Antibody variants against the molybdopterin synthase sulfur carrier subunit

The target was the molybdopterin synthase sulfur carrier subunit from the Terrabacteria group: MSQVTVLLRGAYRDFAGRSRMSVDAATVGEALERAIEACPALRERVRDEHGRLREHLNVFANDEDIRRLDGERTALNEGDIVHLIPAISGG

The starting antibody Fv, numbered sequentially along each chain, was: VH: QVELVQSGAEVKKPGESLKISCKGSGYSAITDLIGWVRQAPGKGLEWMGIINRDDGAARYSPSFQGQVTISADKSISTAYLQWSSLKASDTAMYYCATLNIFYETLAYWGQGTLVTVSS VL: DIALTQPASVSGSPGQSITISCTGTSSDPIGVLDVSWYQQHPGKAPKLMIYDDDERASGVSNRFSGSKSGNTASLTISGLQAEDEADYYCSSLIFDILDNVFGGGTKLTVL

Predicted complex (target, then binder):
């Protein structure tokens, strides 16, 4: 388990009522679950009815889009940052 | 690094049309979002709106909806701010700036275009 | 709608510290929004100084610091110098509508 920061950008900050939180997680998927547990309003904004990440949500581990890594299985190190960023059309 | 270069100063009369430009240079994943900021003489900064150059979608501050047109030509990395009929109250400095979505900041600014509208 | 209120002006002497406040409205508190600060010298484009409430932008002197407590963000300039004389704006982004709200600006005079 690594202590990591989840940063909530754009509308995700508004949904959660805060812009950041510190969680213990070994993977991006775990970090997302810890964030949802802390802010239950995030669940339907982050995940669809099948438990998959919403299409309009971009998730980054530090500077890298997790789609270019191992997705939610991407491993996290102590001090890593997980960004939740709404997609802006085309992006 | 990103550099935004704006078109030159304009002197116009009320009722005339005008289109000013903001050309991006350099590469960044954040250069697709170009915002426009007005600063009337001696006044503060006012957000006018923003365009995503990738899909051409523009959004306007309520105060500027219907007052201006924001557009882009992504083939030449250029955003535009346009009036169909200028008013004297449009006299201002106009800046373009990139919105960095990761930090929600205007990190790179153009040099400004001074628009003077007087009879 | 968020409105950001700043004092119209502040002044200080060389070497002193000054603080510029930025207060949100009671109906739209900035406690959950990230606040940025911009410096603007006459005739120049604004320059980003602080983002994420308290992070300095690249190349910005450590004499500049940001903080936020409750509904008020603050920019503090220590060791005041003549070149710090400028206008200062706080700002936050309302993401749903991509509306970048600016405070009214504060003129800093160095006496």
């Amino acid at each position: 388990m690594s202590q990591v920061t989840v940063l909530l950008r754009g509308a995700y900050r508004d949904f959660a009522g805060r812009s950041r939180m510190s969680v213990d997680a070994a993977t991006v998927g775990e970090a997302l679950e810890r964030a949802i547990e802390a802010c239950p309003a995030l669940r339907e904004r982050v995940r669809d009815e099948h438990g998959r990440l919403r299409e309009h949500l971009n998730v980054f581990a530090n500077d890298e889009d997790i789609r270019r890594l191992d997705g939610e299985r991407t491993a996290l190190n102590e001090g890593d940052i997980v960004h939740l960023i709404p997609a802006i059309s085309g992006g | 690094q990103v550099e935004l270069v704006q078109s030159g100063a304009e002197v116009k009369k009320p009722g005339e049309s005008l289109k000013i430009s903001c050309k991006g240079s350099g590469y960044s994943a954040i250069t697709d979002l170009i915002g426009w900021v007005r600063q009337a003489p001696g006044k503060g900064l006012e957000w006018m709106g923003i365009i995503n150059r990738d899909d051409g979608a523009a959004r306007y501050s309520p105060s500027f909806q219907g007052q201006v047109t924001i557009s882009a030509d992504k083939s030449i990395s250029t955003a535009y701010l346009q009036w169909s009929s200028l008013k004297a109250s449009d006299t201002a400095m106009y800046y373009c700036a990139t919105l960095n979505i990761f930090y929600e900041t205007l990190a790179y600014w153009g040099q400004g275009t001074l628009v003077t509208v007087s009879s | 709608d968020i409105a950001l209120t700043q004092p119209a002006s502040v002044s200080g002497s060389p070497g002193q510290s000054i603080t510029i406040s930025c207060t949100g409205t009671s109906s739209d508190p900035i406690g959950v929004l990230d606040v940025s600060w911009y410096q603007q010298h006459p005739g120049k484009a604004p320059k980003l100084m602080i983002y994420d409430d308290d992070e300095r932008a690249s190349g910005v002197s450590n004499r500049f610091s940001g903080s936020k407590s409750g509904n008020t963000a603050s920019l503090t300039i220590s060791g005041l110098q003549a070149e710090d004389e400028a206008d200062y704006y706080c700002s936050s982004l309302i993401f749903d509508i991509l509306d970048n709200v600016f405070g009214g600006g504060t003129k800093l005079t160095v006496l």

All structures and effects here were predicted, and none rests on a binding measurement.

The first variant, heavy-chain D55F + light-chain F95R, weakened the modelled interaction. In the starting design, F95 in CDR-L3 lay against target G10, P86 and I88, while D55 in CDR-H2 only grazed target G90. The variant could not be placed reliably, but arginine would seem a poor match for that nonpolar patch.

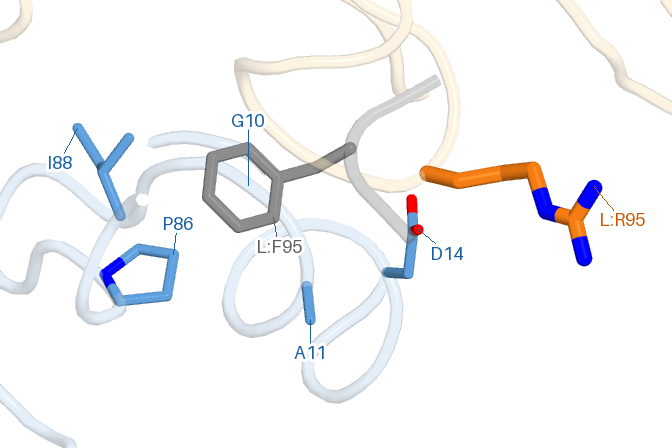
Light-chain F95R near target G10, P86 and I88, with the old side chain gray, the new one orange and target residues blue. Throughout, dashed lines are the polar contacts of just the one model drawn; the text goes by what most predictions agree on, which may be fewer bonds.

Heavy-chain D55E+I101Y + light-chain V32S also made the modelled interaction weaker. I101 in CDR-H3 had rested on target I85 and I88, and V32 in CDR-L1 on target G17. Tyrosine may have been too bulky or serine too polar, but there was no trustworthy pose to check.

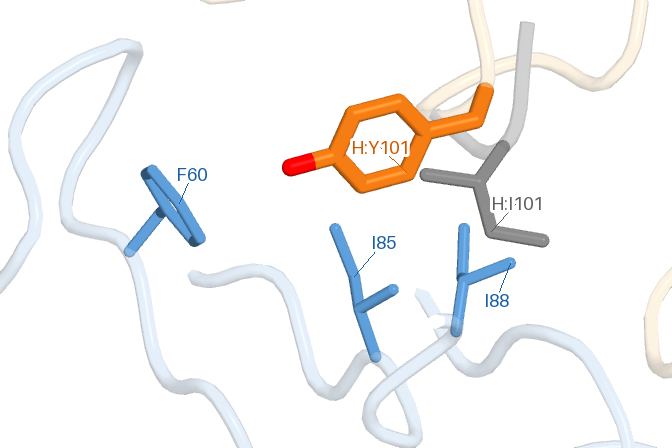
Heavy-chain I101Y beside target F60, I85 and I88.

With heavy-chain N52T+D54V+D55L, the modelled interaction was about the same, and the starting design was kept. Of these CDR-H2 positions, only 55 reached the target, brushing G90 as either aspartate or leucine, which probably explains the tolerance.

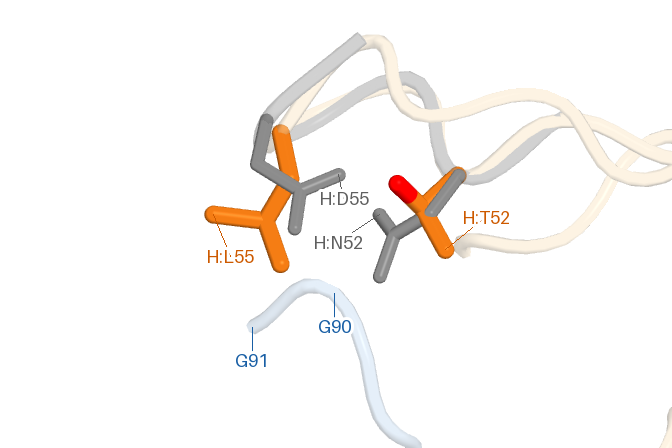
Heavy-chain N52T+D55L near target G90 and G91, with the old binder superimposed on the new pose.

Heavy-chain L33I left the modelled interaction essentially unchanged and was not retained. Both isomers made only glancing contact from CDR-H1 to target I88.

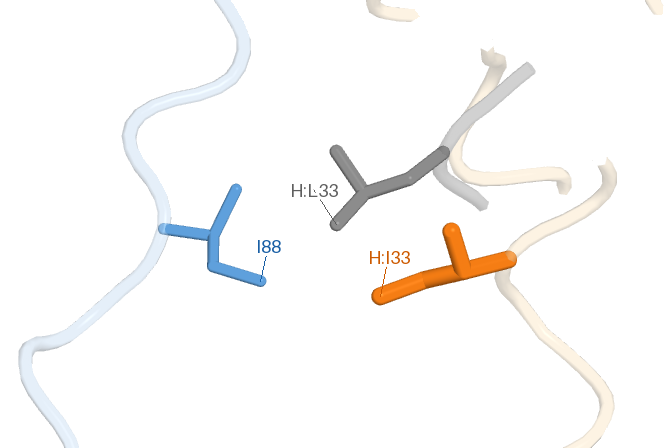
Heavy-chain L33I next to target I88.

Heavy-chain F102L strengthened the modelled interaction, giving a new best design so far. Like phenylalanine, this CDR-H3 leucine contacted target F60 and I85 and made a backbone hydrogen bond to R9. It added packing against target D63 and H83 and a backbone hydrogen bond to H83, suggesting that the smaller side chain let the loop settle against the strand. That apparently outweighed hydrogen bonds lost elsewhere, to target G10 and R13.

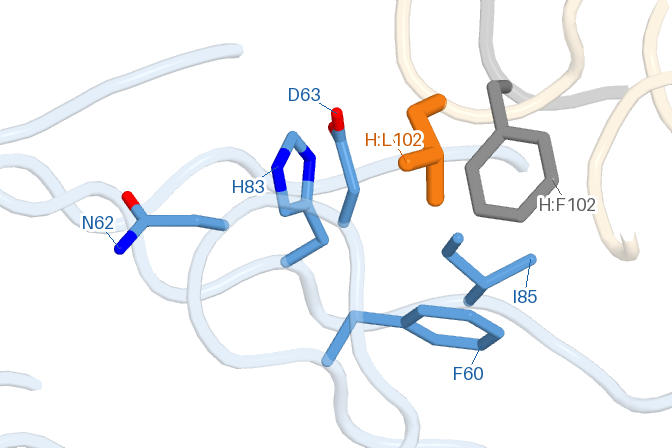
Heavy-chain F102L among target F60, D63, H83 and I85.

The modelled interaction became much weaker with heavy-chain L102W+E104K + light-chain D34E. E104 in CDR-H3 had formed a salt bridge with target R13, and D34 in CDR-L1 with both R9 and R13. No reliable pose emerged, though lysine could have repelled those arginines and tryptophan could have crowded the leucine's site.

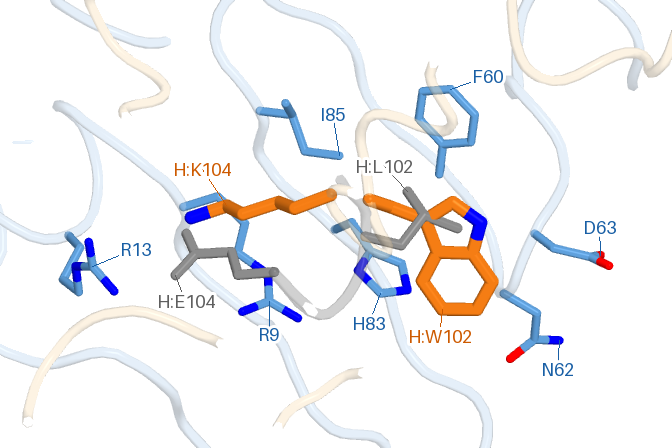
Heavy-chain L102W+E104K with target R9, R13, F60 and H83.

Heavy-chain D55L + light-chain F95L gave a weaker modelled interaction. F95 had spanned target R9, G10, I85, P86 and I88, whereas leucine held only I88. D55L gave up a marginal contact with target G90 and had been tolerated in an earlier combination, so the lost packing at 95 was the likelier cause.

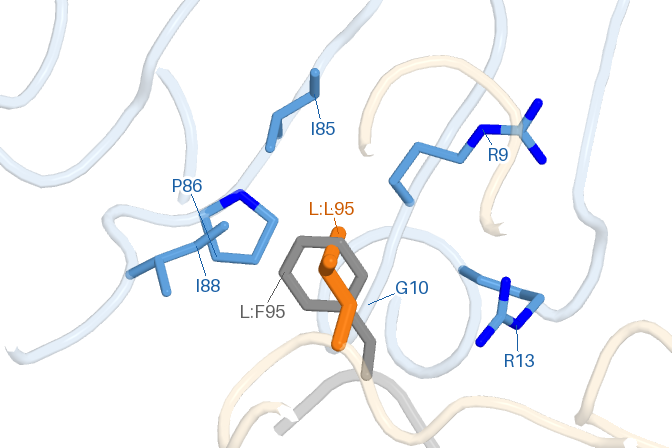
Light-chain F95L facing target R9, G10, I85, P86 and I88.

Light-chain D34V+F95I made the modelled interaction stronger, and both replacements were carried forward. V34 gave up the salt bridges to target R9 and R13 and a hydrogen bond to S19, while I95 kept P86 and I88. Elsewhere, heavy-chain I30 gained packing on target D63, light-chain V32 gained it on R13, and light-chain D96 no longer sat close to the like-charged target D14. With so much lost locally, the contacts did not clearly explain the result, and neither replacement could be credited alone.

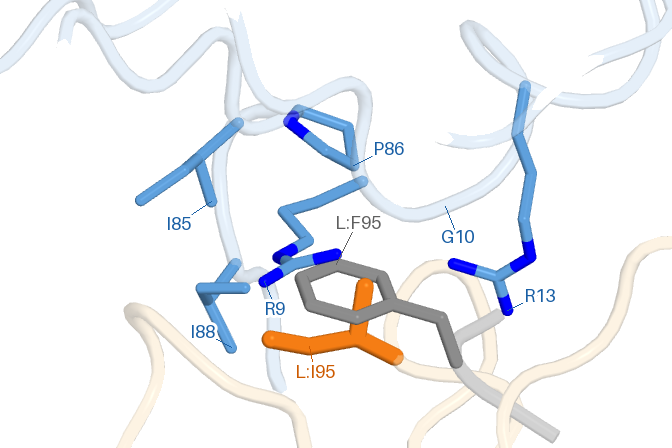
Light-chain F95I facing target R9, P86 and I88.

Light-chain V32I+L33Y+I95D weakened the modelled interaction greatly. In CDR-L1, I32 kept its packing but lost the backbone hydrogen bond to target R13, against which Y33 now lay. D95 abandoned target P86 and I88 and just reached D14. Trading hydrophobic contact for a carboxylate near another acid was plausibly the main cost.

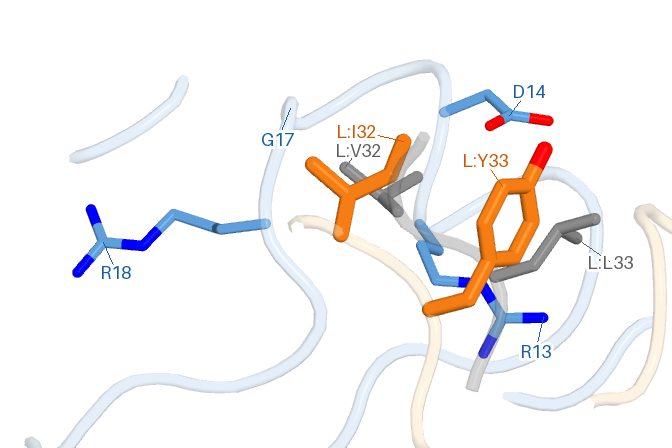
Light-chain V32I+L33Y alongside target R13, D14 and G17.

Heavy-chain L33D alone produced a much weaker modelled interaction. In the best design so far, L33 had come to rest on target I88. Aspartate lost that contact, and heavy-chain I101 also left target I85. A charged group presumably could not settle into this hydrophobic cluster, whereas isoleucine had been tolerated earlier.

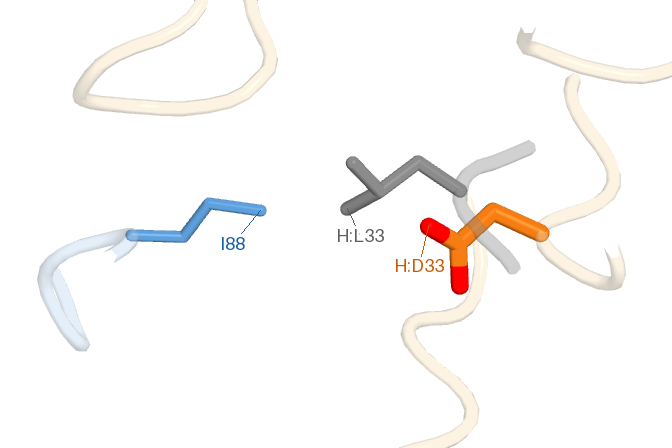
Heavy-chain L33D next to target I88.

With heavy-chain Y103F + light-chain D52G, the modelled interaction was far weaker. D52 in CDR-L2 had made salt bridges to target R9 and R20 and a backbone hydrogen bond to R20, and glycine kept none of them. F103 in CDR-H3 held target H83 but lost L7. The missing charge pairing looked the more serious loss, although it was not tested separately.

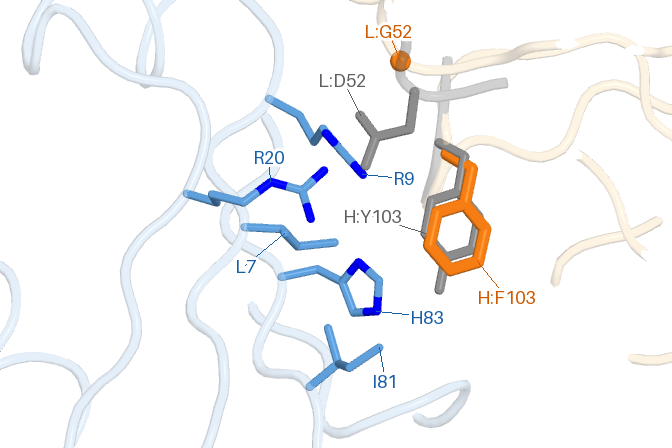
Heavy-chain Y103F + light-chain D52G with target L7, R9, R20 and H83.

Heavy-chain N52Q + light-chain V32S+D96T sharply weakened the modelled interaction. S32 exchanged packing across target R13, D14 and G17, and a backbone bond to R13, for a hydrogen bond to D14. T96 in CDR-L3 kept target P86 but lost G10 and A11, including a hydrogen bond to the A11 backbone. Q52 lost only a faint touch on target I88, so the light-chain losses probably mattered more.

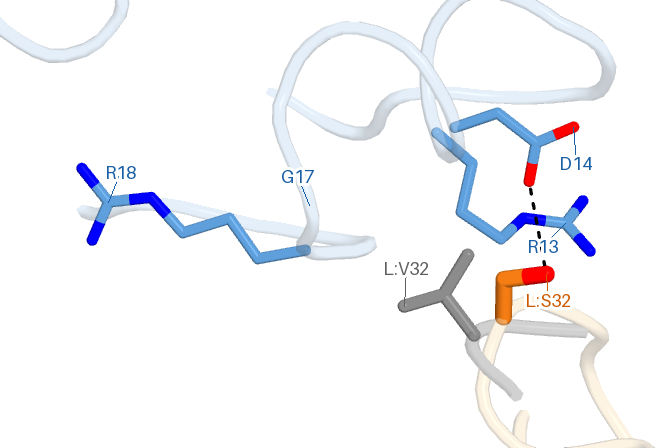
Light-chain V32S alongside target R13, D14 and G17.

The modelled interaction grew stronger with light-chain G31K, which joined the best design so far. Glycine had made no consistent contact, whereas lysine reached from CDR-L1 to pack against target D14 and form a salt bridge. Light-chain V32 and L93 gained backbone hydrogen bonds to target D14 and R13, respectively, although light-chain D52 lost its salt bridge to R20. Pairing with the acid seemed to secure the loop against the target helix.

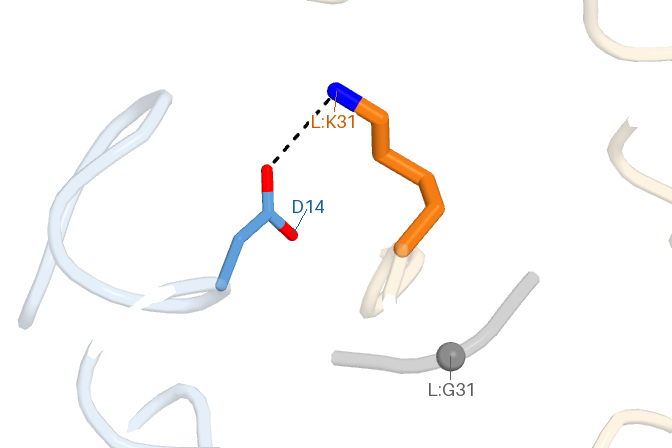
Light-chain G31K near target D14, with the old binder superimposed on the new pose.

Heavy-chain L33W+I101D + light-chain E55R left the modelled interaction much weaker. W33 still lay against target I88, but D101 lost that contact and only skimmed R9 and I85. Position 55 in CDR-L2 remained peripheral, shifting from target R20 to I81. An acid facing the hydrophobic patch was again the likeliest problem.

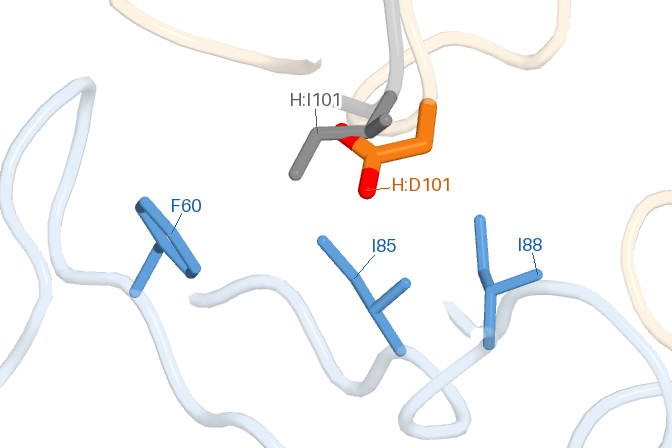
Heavy-chain I101D beside target F60, I85 and I88.

Heavy-chain Y103T + light-chain I30D+L93F yielded a stronger modelled interaction, and all three were kept. T103 gave up packing on target L7 and H83, position 30 in CDR-L1 still only grazed D14, and F93 in CDR-L3 preserved the backbone hydrogen bond to R13. These contacts offered little explanation, but heavy-chain E104 gained a salt bridge to target R9, which may have contributed.

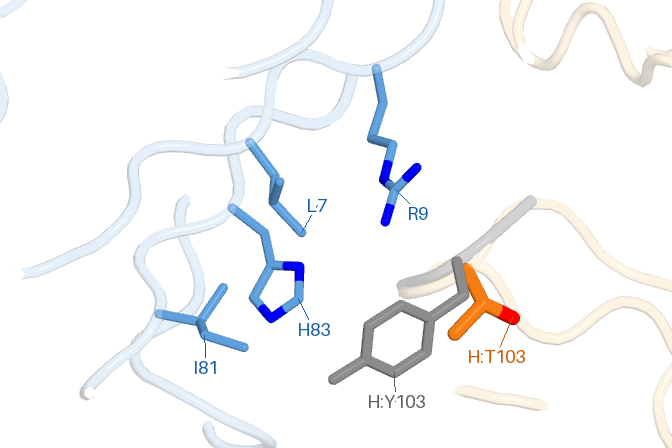
Heavy-chain Y103T near target L7, R9 and H83.

Light-chain V32Y made little difference to the modelled interaction and was not adopted. Tyrosine kept valine's contacts and extended to target S19, a gain perhaps offset by the loss of backbone hydrogen bonds from heavy-chain L102 to target H83 and from light-chain F93 to target R13.

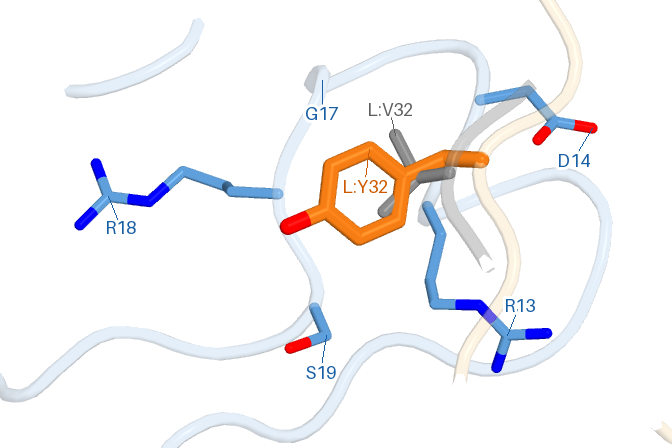
Light-chain V32Y alongside target R13, D14, G17, R18 and S19.

The best design overall carried heavy-chain F102L+Y103T and light-chain I30D+G31K+D34V+L93F+F95I, and its modelled interaction was far stronger than that of the start: VH: QVELVQSGAEVKKPGESLKISCKGSGYSAITDLIGWVRQAPGKGLEWMGIINRDDGAARYSPSFQGQVTISADKSISTAYLQWSSLKASDTAMYYCATLNILTETLAYWGQGTLVTVSS VL: DIALTQPASVSGSPGQSITISCTGTSSDPDKVLVVSWYQQHPGKAPKLMIYDDDERASGVSNRFSGSKSGNTASLTISGLQAEDEADYYCSSFIIDILDNVFGGGTKLTVL

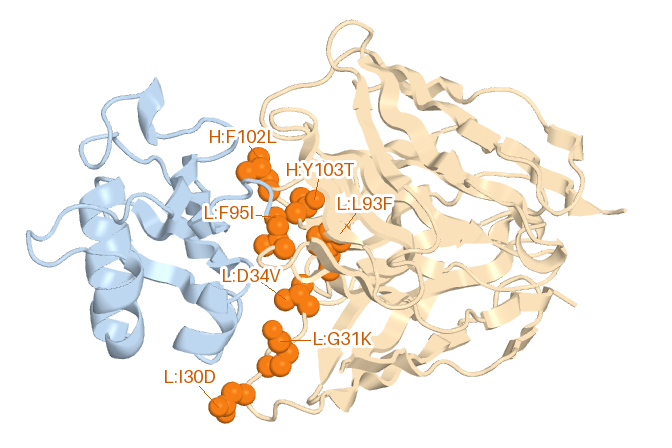
The final complex, with the target pale blue, the binder pale orange and side chains that differ from the start as orange spheres.

Taken together, the predictions favored hydrophobic cover for target F60, I85, P86 and I88, supplied by heavy-chain L33, I101 and L102 and light-chain I95. Fit seemed to matter more than bulk, since leucine outperformed phenylalanine at heavy-chain 102. Beside that patch they favored complementary charges: heavy-chain E104 and light-chain D52 and D54 toward target R9, R13 and R20, and light-chain K31 toward target D14. Not every salt bridge was needed, as light-chain V34 showed. Light-chain 32 suited a side chain able to pack around target R13 and G17, whether valine or tyrosine, while light-chain D96 held the backbone of target A11.

The predictions argued most clearly against charge on the hydrophobic patch, as at heavy-chain 33. On the less direct evidence of combined replacements, they also disfavored charge at heavy-chain 101 or light-chain 95, serine at light-chain 32, and loss of the acids at heavy-chain 104 and light-chain 52 and 96.